User: The target is WD repeat domain phosphoinositide-interacting protein 3 from flatworms: MSIRILPSENGNSGLLFVGFNQDYGKLTCRCFAVGMQNGFRIYNTDPLKQLERCDFSVRDGTGVGYIEMLFRTSFLGLLGGGHQARMPPNTACLWDGVEQKFVLELSYGSDVRAVRLRRDRQVTAYVS
The starting nanobody is: EVQLVESGGGLVQAGGSLRLSCVASGITVSEHLLAWYRQPPGNERDWVATIMLTLLIYADSVKGRFTVSRDNAKNTLYLQMNSLEPEDTATYYCWDEENDIWGQGTLVTVSS

This is the structural model for those sequences.
Amino acid sequence: MSIRILPSENGNSGLLFVGFNQDYGKLTCRCFAVGMQNGFRIYNTDPLKQLERCDFSVRDGTGVGYIEMLFRTSFLGLLGGGHQARMPPNTACLWDGVEQKFVLELSYGSDVRAVRLRRDRQVTAYVS
Amino acid sequence: EVQLVESGGGLVQAGGSLRLSCVASGITVSEHLLAWYRQPPGNERDWVATIMLTLLIYADSVKGRFTVSRDNAKNTLYLQMNSLEPEDTATYYCWDEENDIWGQGTLVTVSS
């Protein structure tokens, strides 16, 4: 599998983040995550299938700029991104894919660039 | 009603090139995850390439030879196929992931 990201029309893109080579839910398949200006998607790679879709309401911000999947669960570590970020730049959230809601919000002293999730649901943020 | 109509298939010699088109109606091609699949004679349908927003993903078997593009004004998805090999012989389909809709297919035959 080879991946390419093109420039968007007029310099704008709905695509903010792509992450591969993670397991999502209880499946053993490889998955990829897509962060977008309006939410996020999770796809199974083979067979190609949408596993998760979230469109956020424009009222509270919608952009997702980083996604970390917790191995073999439906929990996601999320960071905001884009023109109307879903979260402030110093905030990481844990999303429960089964309940379709945020279950944890962590605010840090500086901007968060990445998160890692452990099997015990510990969240490690990588700040700048 | 969502429809996808492929065209541009035909007979071509090995090493040749061909461009397939998939004209969409009922969806906006820039807003959907779209894919090309192919079904060789007597075999299952195989994934070829995916386009979503600015993300392009290719199967290893076509890497460097095939290119997906879109023309939003014509609501059309393209598959440019270069350096064709006899193993590329198949019926090519476009697919809309959100609606799970397939086109009718267009046959590509590559002779050696």
């Amino acid at each position: 599998m080879s991946i390419r990201i093109l420039p968007s029309e007029n310099g704008n893109s709905g695509l903010l983040f792509v992450g591969f080579n993670q397991d999502y839910g209880k499946l053993t398949c490889r998955c990829f995550a897509v962060g977008m200006q309006n939410g996020f998607r999770i796809y199974n790679t083979d067979p190609l299938k949408q596993l998760e879709r979230c469109d956020f309401s424009v009222r509270d911000g919608t952009g997702v700029g980083y996604i970390e999947m917790l191995f073999r669960t439906s929990f996601l570590g999320l960071l905001g991104g884009g023109h109307q970020a879903r979260m402030p730049p110093n905030t990481a959230c844990l999303w429960d894919g089964v309940e379709q809601k945020f279950v944890l919000e962590l605010s840090y002293g500086s901007d968060v660039r990445a998160v890692r999730l452990r099997r015990d649901r510990q969240v490690t943020a990588y700040v700048s | 009603e969502v429809q996808l109509v492929e065209s541009g298939g035909g007979l071509v010699q090995a090493g040749g090139s061909l461009r397939l088109s998939c004209v969409a109606s009922g969806i906006t091609v820039s807003e959907h995850l779209l894919a090309w699949y192919r079904q060789p004679p007597g075999n299952e349908r195989d994934w070829v390439a995916t386009i979503m927003l600015t993300l392009l993903i290719y199967a290893d078997s076509v890497k460097g030879r095939f290119t997906v593009s879109r023309d939003n004004a014509k609501n059309t998805l393209y598959l440019q196929m270069n350096s064709l090999e006899p193993e590329d012989t198949a019926t090519y389909y476009c697919w809309d992931e959100e609606n799970d809709i397939w086109g009718q297919g267009t046959l590509v035959t590559v002779s050696s």
Where do they meet?

Advisor: The binder's CDR2 pairs with the target's N-terminal strand, beside a hydrophobic patch including target Leu15, Val18, Phe32, Val34 and Met36. CDR1 and CDR3 reach target Tyr43, Leu48 and Arg53. Numbering is sequential along each chain. All structures and outcomes here are computed, with no experiment behind them.

User: Binder Leu53 touches target Gly14, Leu15 and Met36. Binder Thr54 pairs backbones with target Leu6, contacts Ser8 and hydrogen-bonds to Ser13. Which way would Leu53Ala/Thr54Ile move binding?

Advisor: Sharply downward, in the prediction, with no reliable pose. Alanine offers less hydrophobic surface and isoleucine lacks threonine's hydroxyl; either could matter.

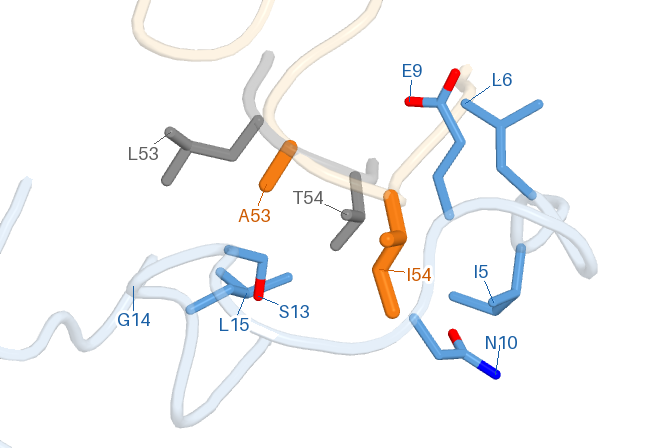
Leu53Ala/Thr54Ile near target Leu6, Ser13 and Leu15, with old side chains gray, new ones orange and target residues blue. The close-ups each come from a single predicted structure, whose polar contacts are dashed; the text follows the consensus of the predictions, so the two can differ.

User: Binder Leu55, Ile57 and Trp95 rest on target Val18, Met1/Phe32 and Leu48, respectively. Is binding preserved with Leu55Pro/Ile57Thr/Trp95Tyr?

Advisor: No, predicted binding falls steeply, and placement becomes uncertain. Proline may distort the pairing strand, while the other mutations reduce hydrophobic bulk.

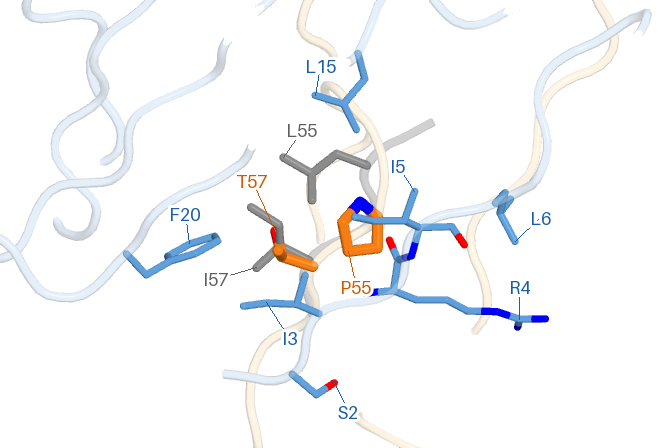
Leu55Pro and Ile57Thr laid onto the earlier design's pose, near target Ile3, Ile5 and Phe20.

User: Binder Leu33 touches target Tyr43, and binder Met52 touches target Val34, Met36 and Tyr43. Should I worry about Leu33Val/Met52Tyr/Thr54Ile?

Advisor: Yes, binding is predicted to worsen greatly, without a dependable complex. Valine shortens the reach, and tyrosine may bury a hydroxyl among nonpolar groups.

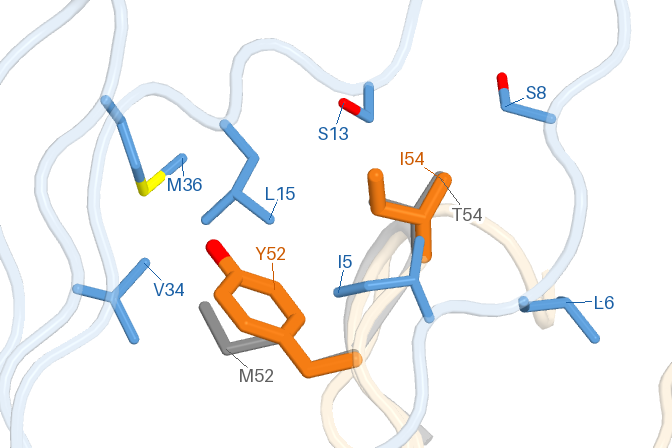
Met52Tyr and Thr54Ile near target Ser13, Val34 and Met36.

User: Binder Tyr58 pairs backbones with target Ser2, while binder Glu97 grazes target Tyr43 and Gln50. Should I prioritize Thr54Leu/Tyr58Lys/Glu97Lys?

Advisor: No, expected binding is far weaker, and no convincing pose emerges. Added positive charge may suit this arginine-bearing surface poorly, though Thr54's hydroxyl also goes.

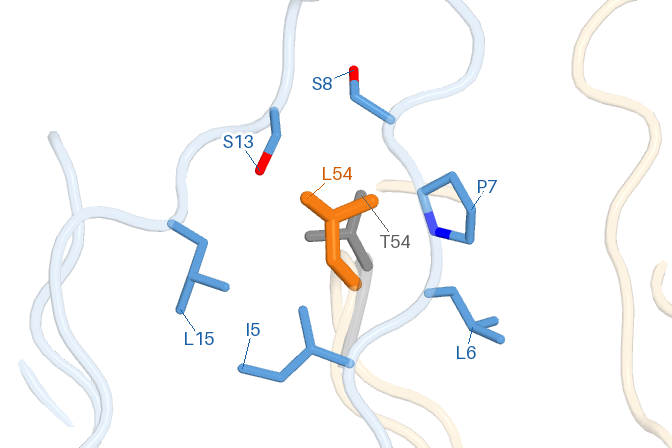
Thr54Leu near target Leu6, Ser8 and Ser13.

User: Binder Leu56 pairs backbones with target Arg4 and lies against Arg4 and Leu6. Does Thr54Phe/Leu56Tyr/Glu97Asn make the binder less sticky?

Advisor: Yes, much less by prediction, with docking unresolved. A ring at binder position 54 might crowd the target's loop.

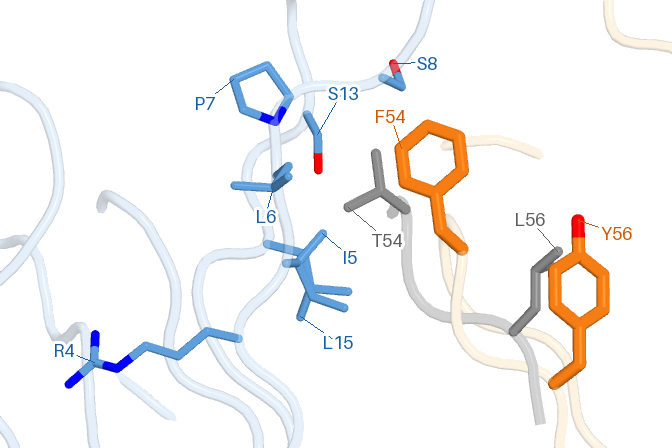
Thr54Phe/Leu56Tyr near target Arg4, Leu6 and Ser8.

User: Where would Leu56Trp/Ile57Ser/Tyr58Glu, along the binder stretch facing target Met1 to Leu6, take binding?

Advisor: Far down, computationally, leaving no trustworthy pose. Serine probably cannot replace isoleucine against target Phe32, and the pairing strand may itself weaken.

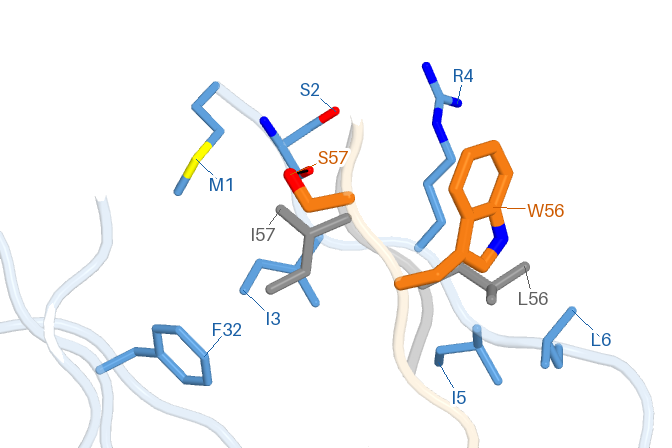
Leu56Trp/Ile57Ser near target Met1, Arg4 and Phe32.

User: Binder Glu98 forms a salt bridge with target Arg53. Does binding survive Met52Phe/Thr54Val/Glu98Arg?

Advisor: No, modelled binding drops heavily, and the pose is uncertain. Arginine facing arginine could repel, but the mutations' effects aren't separable.

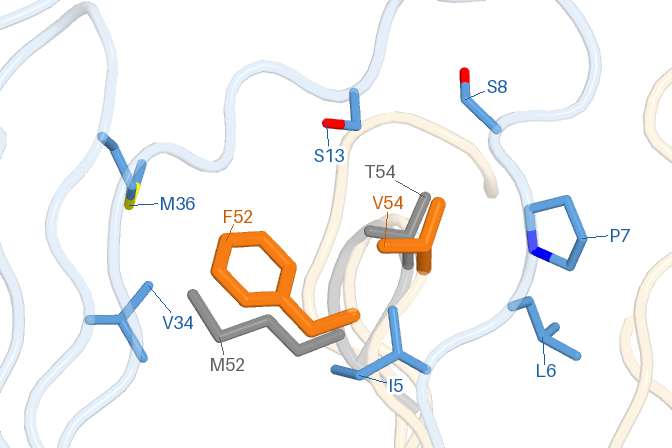
Met52Phe/Thr54Val near target Ser13, Val34 and Met36.

User: Leu33Tyr/Leu56Val/Glu97Asp alters binder residues beside target Tyr43, Arg4 and Leu6. Could it wreck binding?

Advisor: Yes, a large loss is predicted, with no credible docking. Tyrosine may crowd target Tyr43, or valine may cover Leu6 poorly.

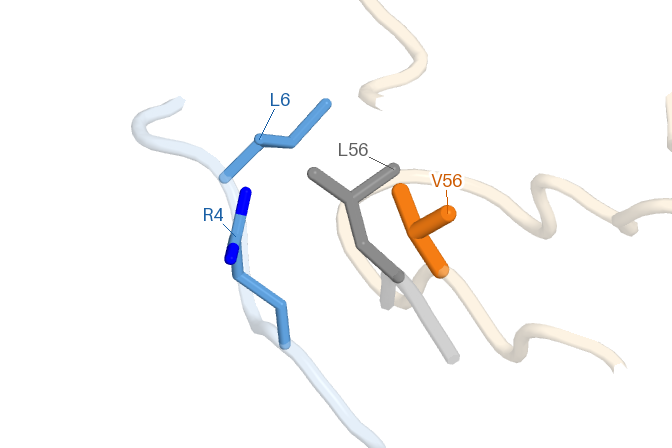
Leu56Val beside target Arg4 and Leu6.

User: Binder Thr50 touches target Leu48, and binder Leu55 touches target Val18. Is Thr50Leu/Leu55Ile/Glu97Asp worth prioritizing?

Advisor: Yes, predicted binding rises, making this candidate the working design. Leu50 keeps target Leu48, Ile55 reaches target Leu15, Val18 and Val34, and Asp97 remains peripheral. Binder Trp47 gains target Leu48 and a hydrogen bond to Thr45's backbone; binder Ile57 gains target Ile3, while binder Met52 loses target Met36. Fuller hydrophobic packing plausibly helps, though no single mutation earns the credit.

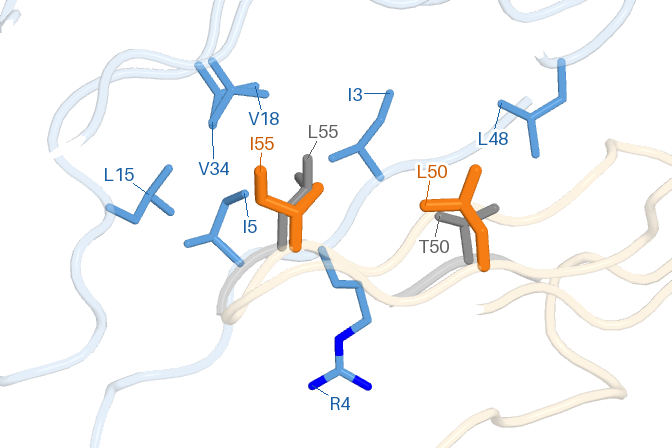
Thr50Leu/Leu55Ile near target Leu15, Val18, Val34 and Leu48.

User: Binder Leu50 now touches target Leu48, and binder Met52 touches target Val34, Arg41 and Tyr43. Is Leu50Ile/Met52Phe less sticky?

Advisor: No, it is predicted to be stickier and becomes the working design. Ile50 retains target Leu48, although binder Trp47 loses it. Phe52 meets target Val34, Met36 and Tyr43, where a rigid nonpolar ring may fit well. Its earlier poor showing therefore probably reflects the surrounding mutations.

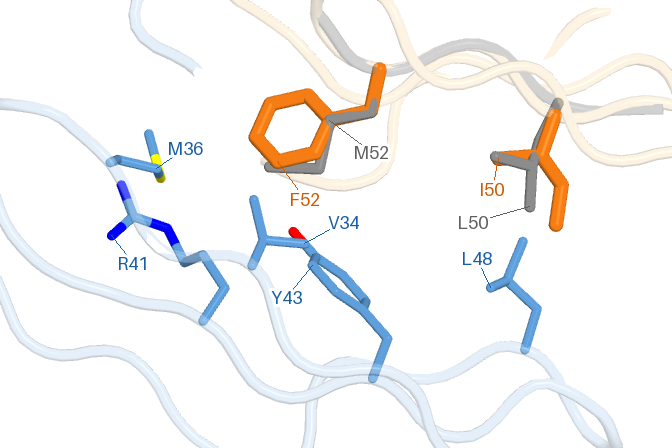
Leu50Ile/Met52Phe near target Val34, Met36, Tyr43 and Leu48.

User: Which way does Ile50Val/Leu56Tyr/Tyr58Phe, facing target Leu48, Arg4 and Ser2, shift binding?

Advisor: Downward, as modelled, so the working design stands. All three positions keep their contacts, and binder Thr54 gains a hydrogen bond to target Leu6's backbone, but binder Ile57 loses target Phe20. Packing may loosen, though the contacts don't clearly explain the decline.

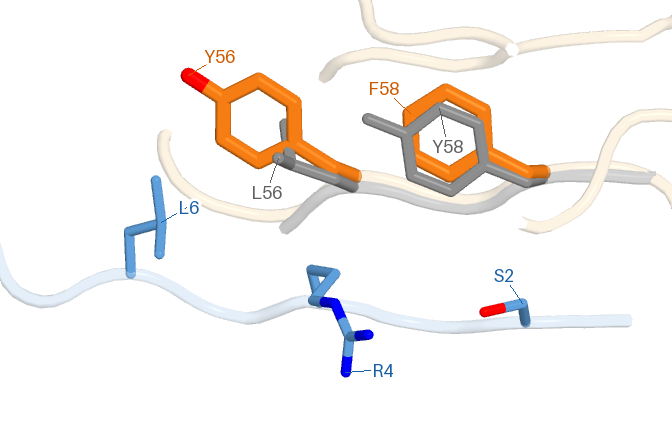
Leu56Tyr/Tyr58Phe beside target Ser2, Arg4 and Leu6.

User: Is binding preserved with Phe52Tyr/Leu56Ile/Tyr58Lys, changing the ring against target Val34, Met36 and Tyr43 along with the pairing strand?

Advisor: No, it is predicted to be greatly reduced, with no reliable placement. Burying a hydroxyl, or putting lysine near target Arg4, could be costly.

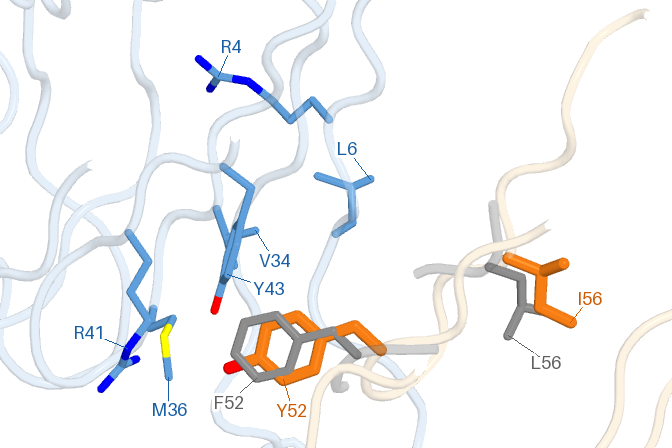
Phe52Tyr/Leu56Ile near target Arg4, Val34 and Met36.

User: Binder Asp97 now hydrogen-bonds to target Tyr43, which binder Leu33 also touches. Should Leu33Ser/Tyr58Asp/Asp97Asn worry me?

Advisor: Yes, computed binding deteriorates severely, and the arrangement is doubtful. Both contacts with Tyr43 may weaken, and aspartate generally favors strands less than tyrosine does.

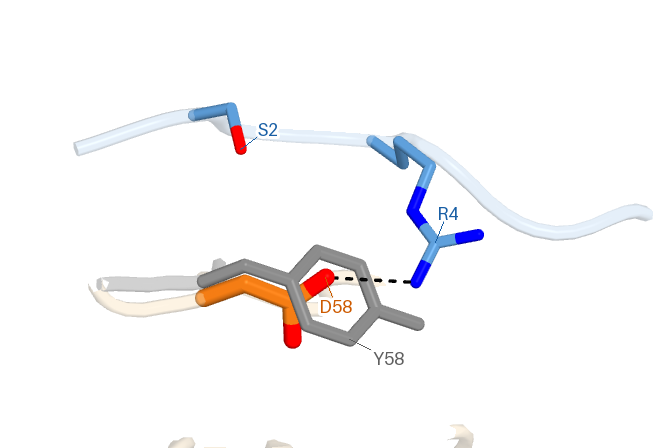
Tyr58Asp beside target Ser2 and Arg4.

User: Should I prioritize Leu33Gly/Leu56Ile, replacing the leucines against target Tyr43 and Arg4/Leu6?

Advisor: No, predicted binding plunges, without a settled pose. Glycine removes the side chain meeting Tyr43, while isoleucine's early branching may alter packing along the strand.

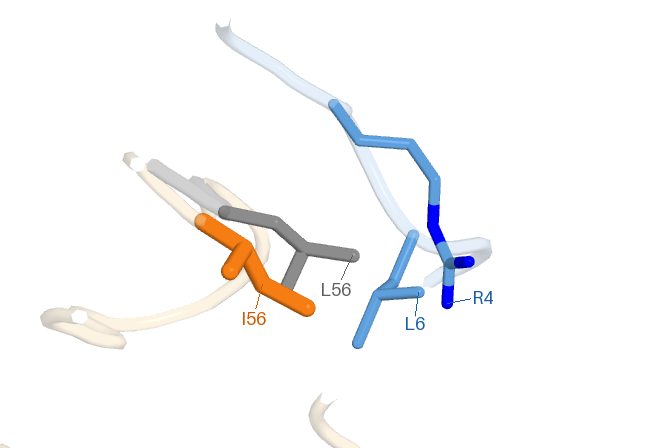
Leu56Ile beside target Arg4 and Leu6.

User: Binder Ile50 touches target Leu48, and binder Thr54 now mainly engages target Leu6. Is Ile50Thr/Thr54Val less sticky?

Advisor: Yes, far less in the prediction, with docking uncertain. The starting design docks with Thr50, so suspicion falls on Val54. It matches threonine's shape, suggesting the hydroxyl matters.

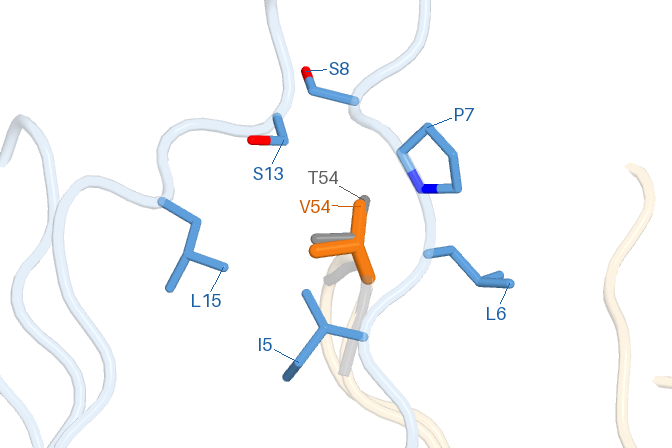
Thr54Val near target Leu6, Ser8 and Ser13.

User: Binder Ile55 sits among target Leu15, Val18 and Val34. Where does Ile55Trp/Leu56Ile/Tyr58His send binding?

Advisor: Steeply downward, by prediction, with no dependable pose. Tryptophan may overfill that pocket, though its companions could contribute.

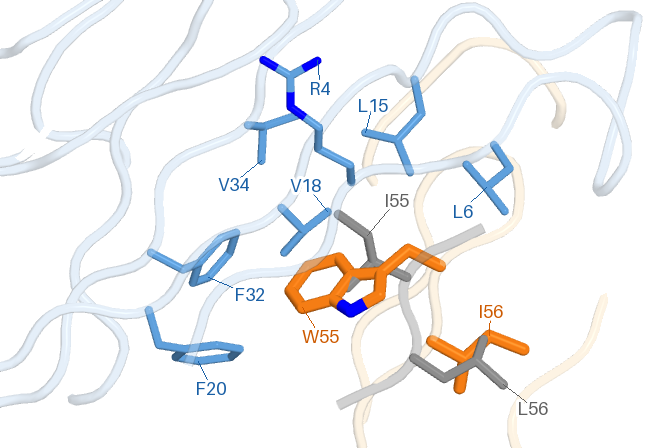
Ile55Trp/Leu56Ile near target Arg4, Leu15, Val18 and Val34.

User: Which design comes out best, and what does this target want?

Advisor: The working design, carrying Thr50Ile/Met52Phe/Leu55Ile/Glu97Asp, has a confidently modelled interface and far better predicted binding than the start: EVQLVESGGGLVQAGGSLRLSCVASGITVSEHLLAWYRQPPGNERDWVAIIFLTILIYADSVKGRFTVSRDNAKNTLYLQMNSLEPEDTATYYCWDDENDIWGQGTLVTVSS

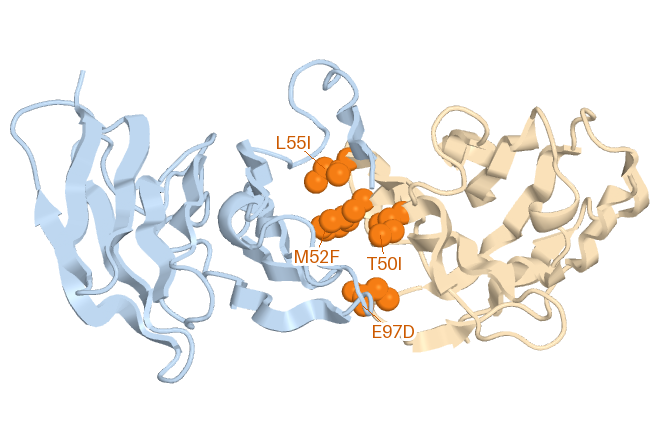
The final complex, with the target pale blue, the binder pale orange and the changed side chains as orange spheres.

The predictions favor a CDR2 strand whose Thr54, Leu56 and Tyr58 pair with the backbone of target Leu6, Arg4 and Ser2. Around it they favor nonpolar binder side chains: Ile50 against target Leu48, Phe52 and Leu53 around Met36, Ile55 among Leu15, Val18 and Val34, and Ile57 against Ile3, Phe20 and Phe32. Binder Leu33 and Asp97 flank target Tyr43, binder Trp95 covers target Leu48, and acidic Glu98 meets target Arg53.

They disfavor replacing binder Thr54, Leu33 or Leu56, putting tyrosine at 52, proline or tryptophan at 55, polar residues at 57, or charge at 58. Each warning comes from combined mutations, so individual blame remains an inference.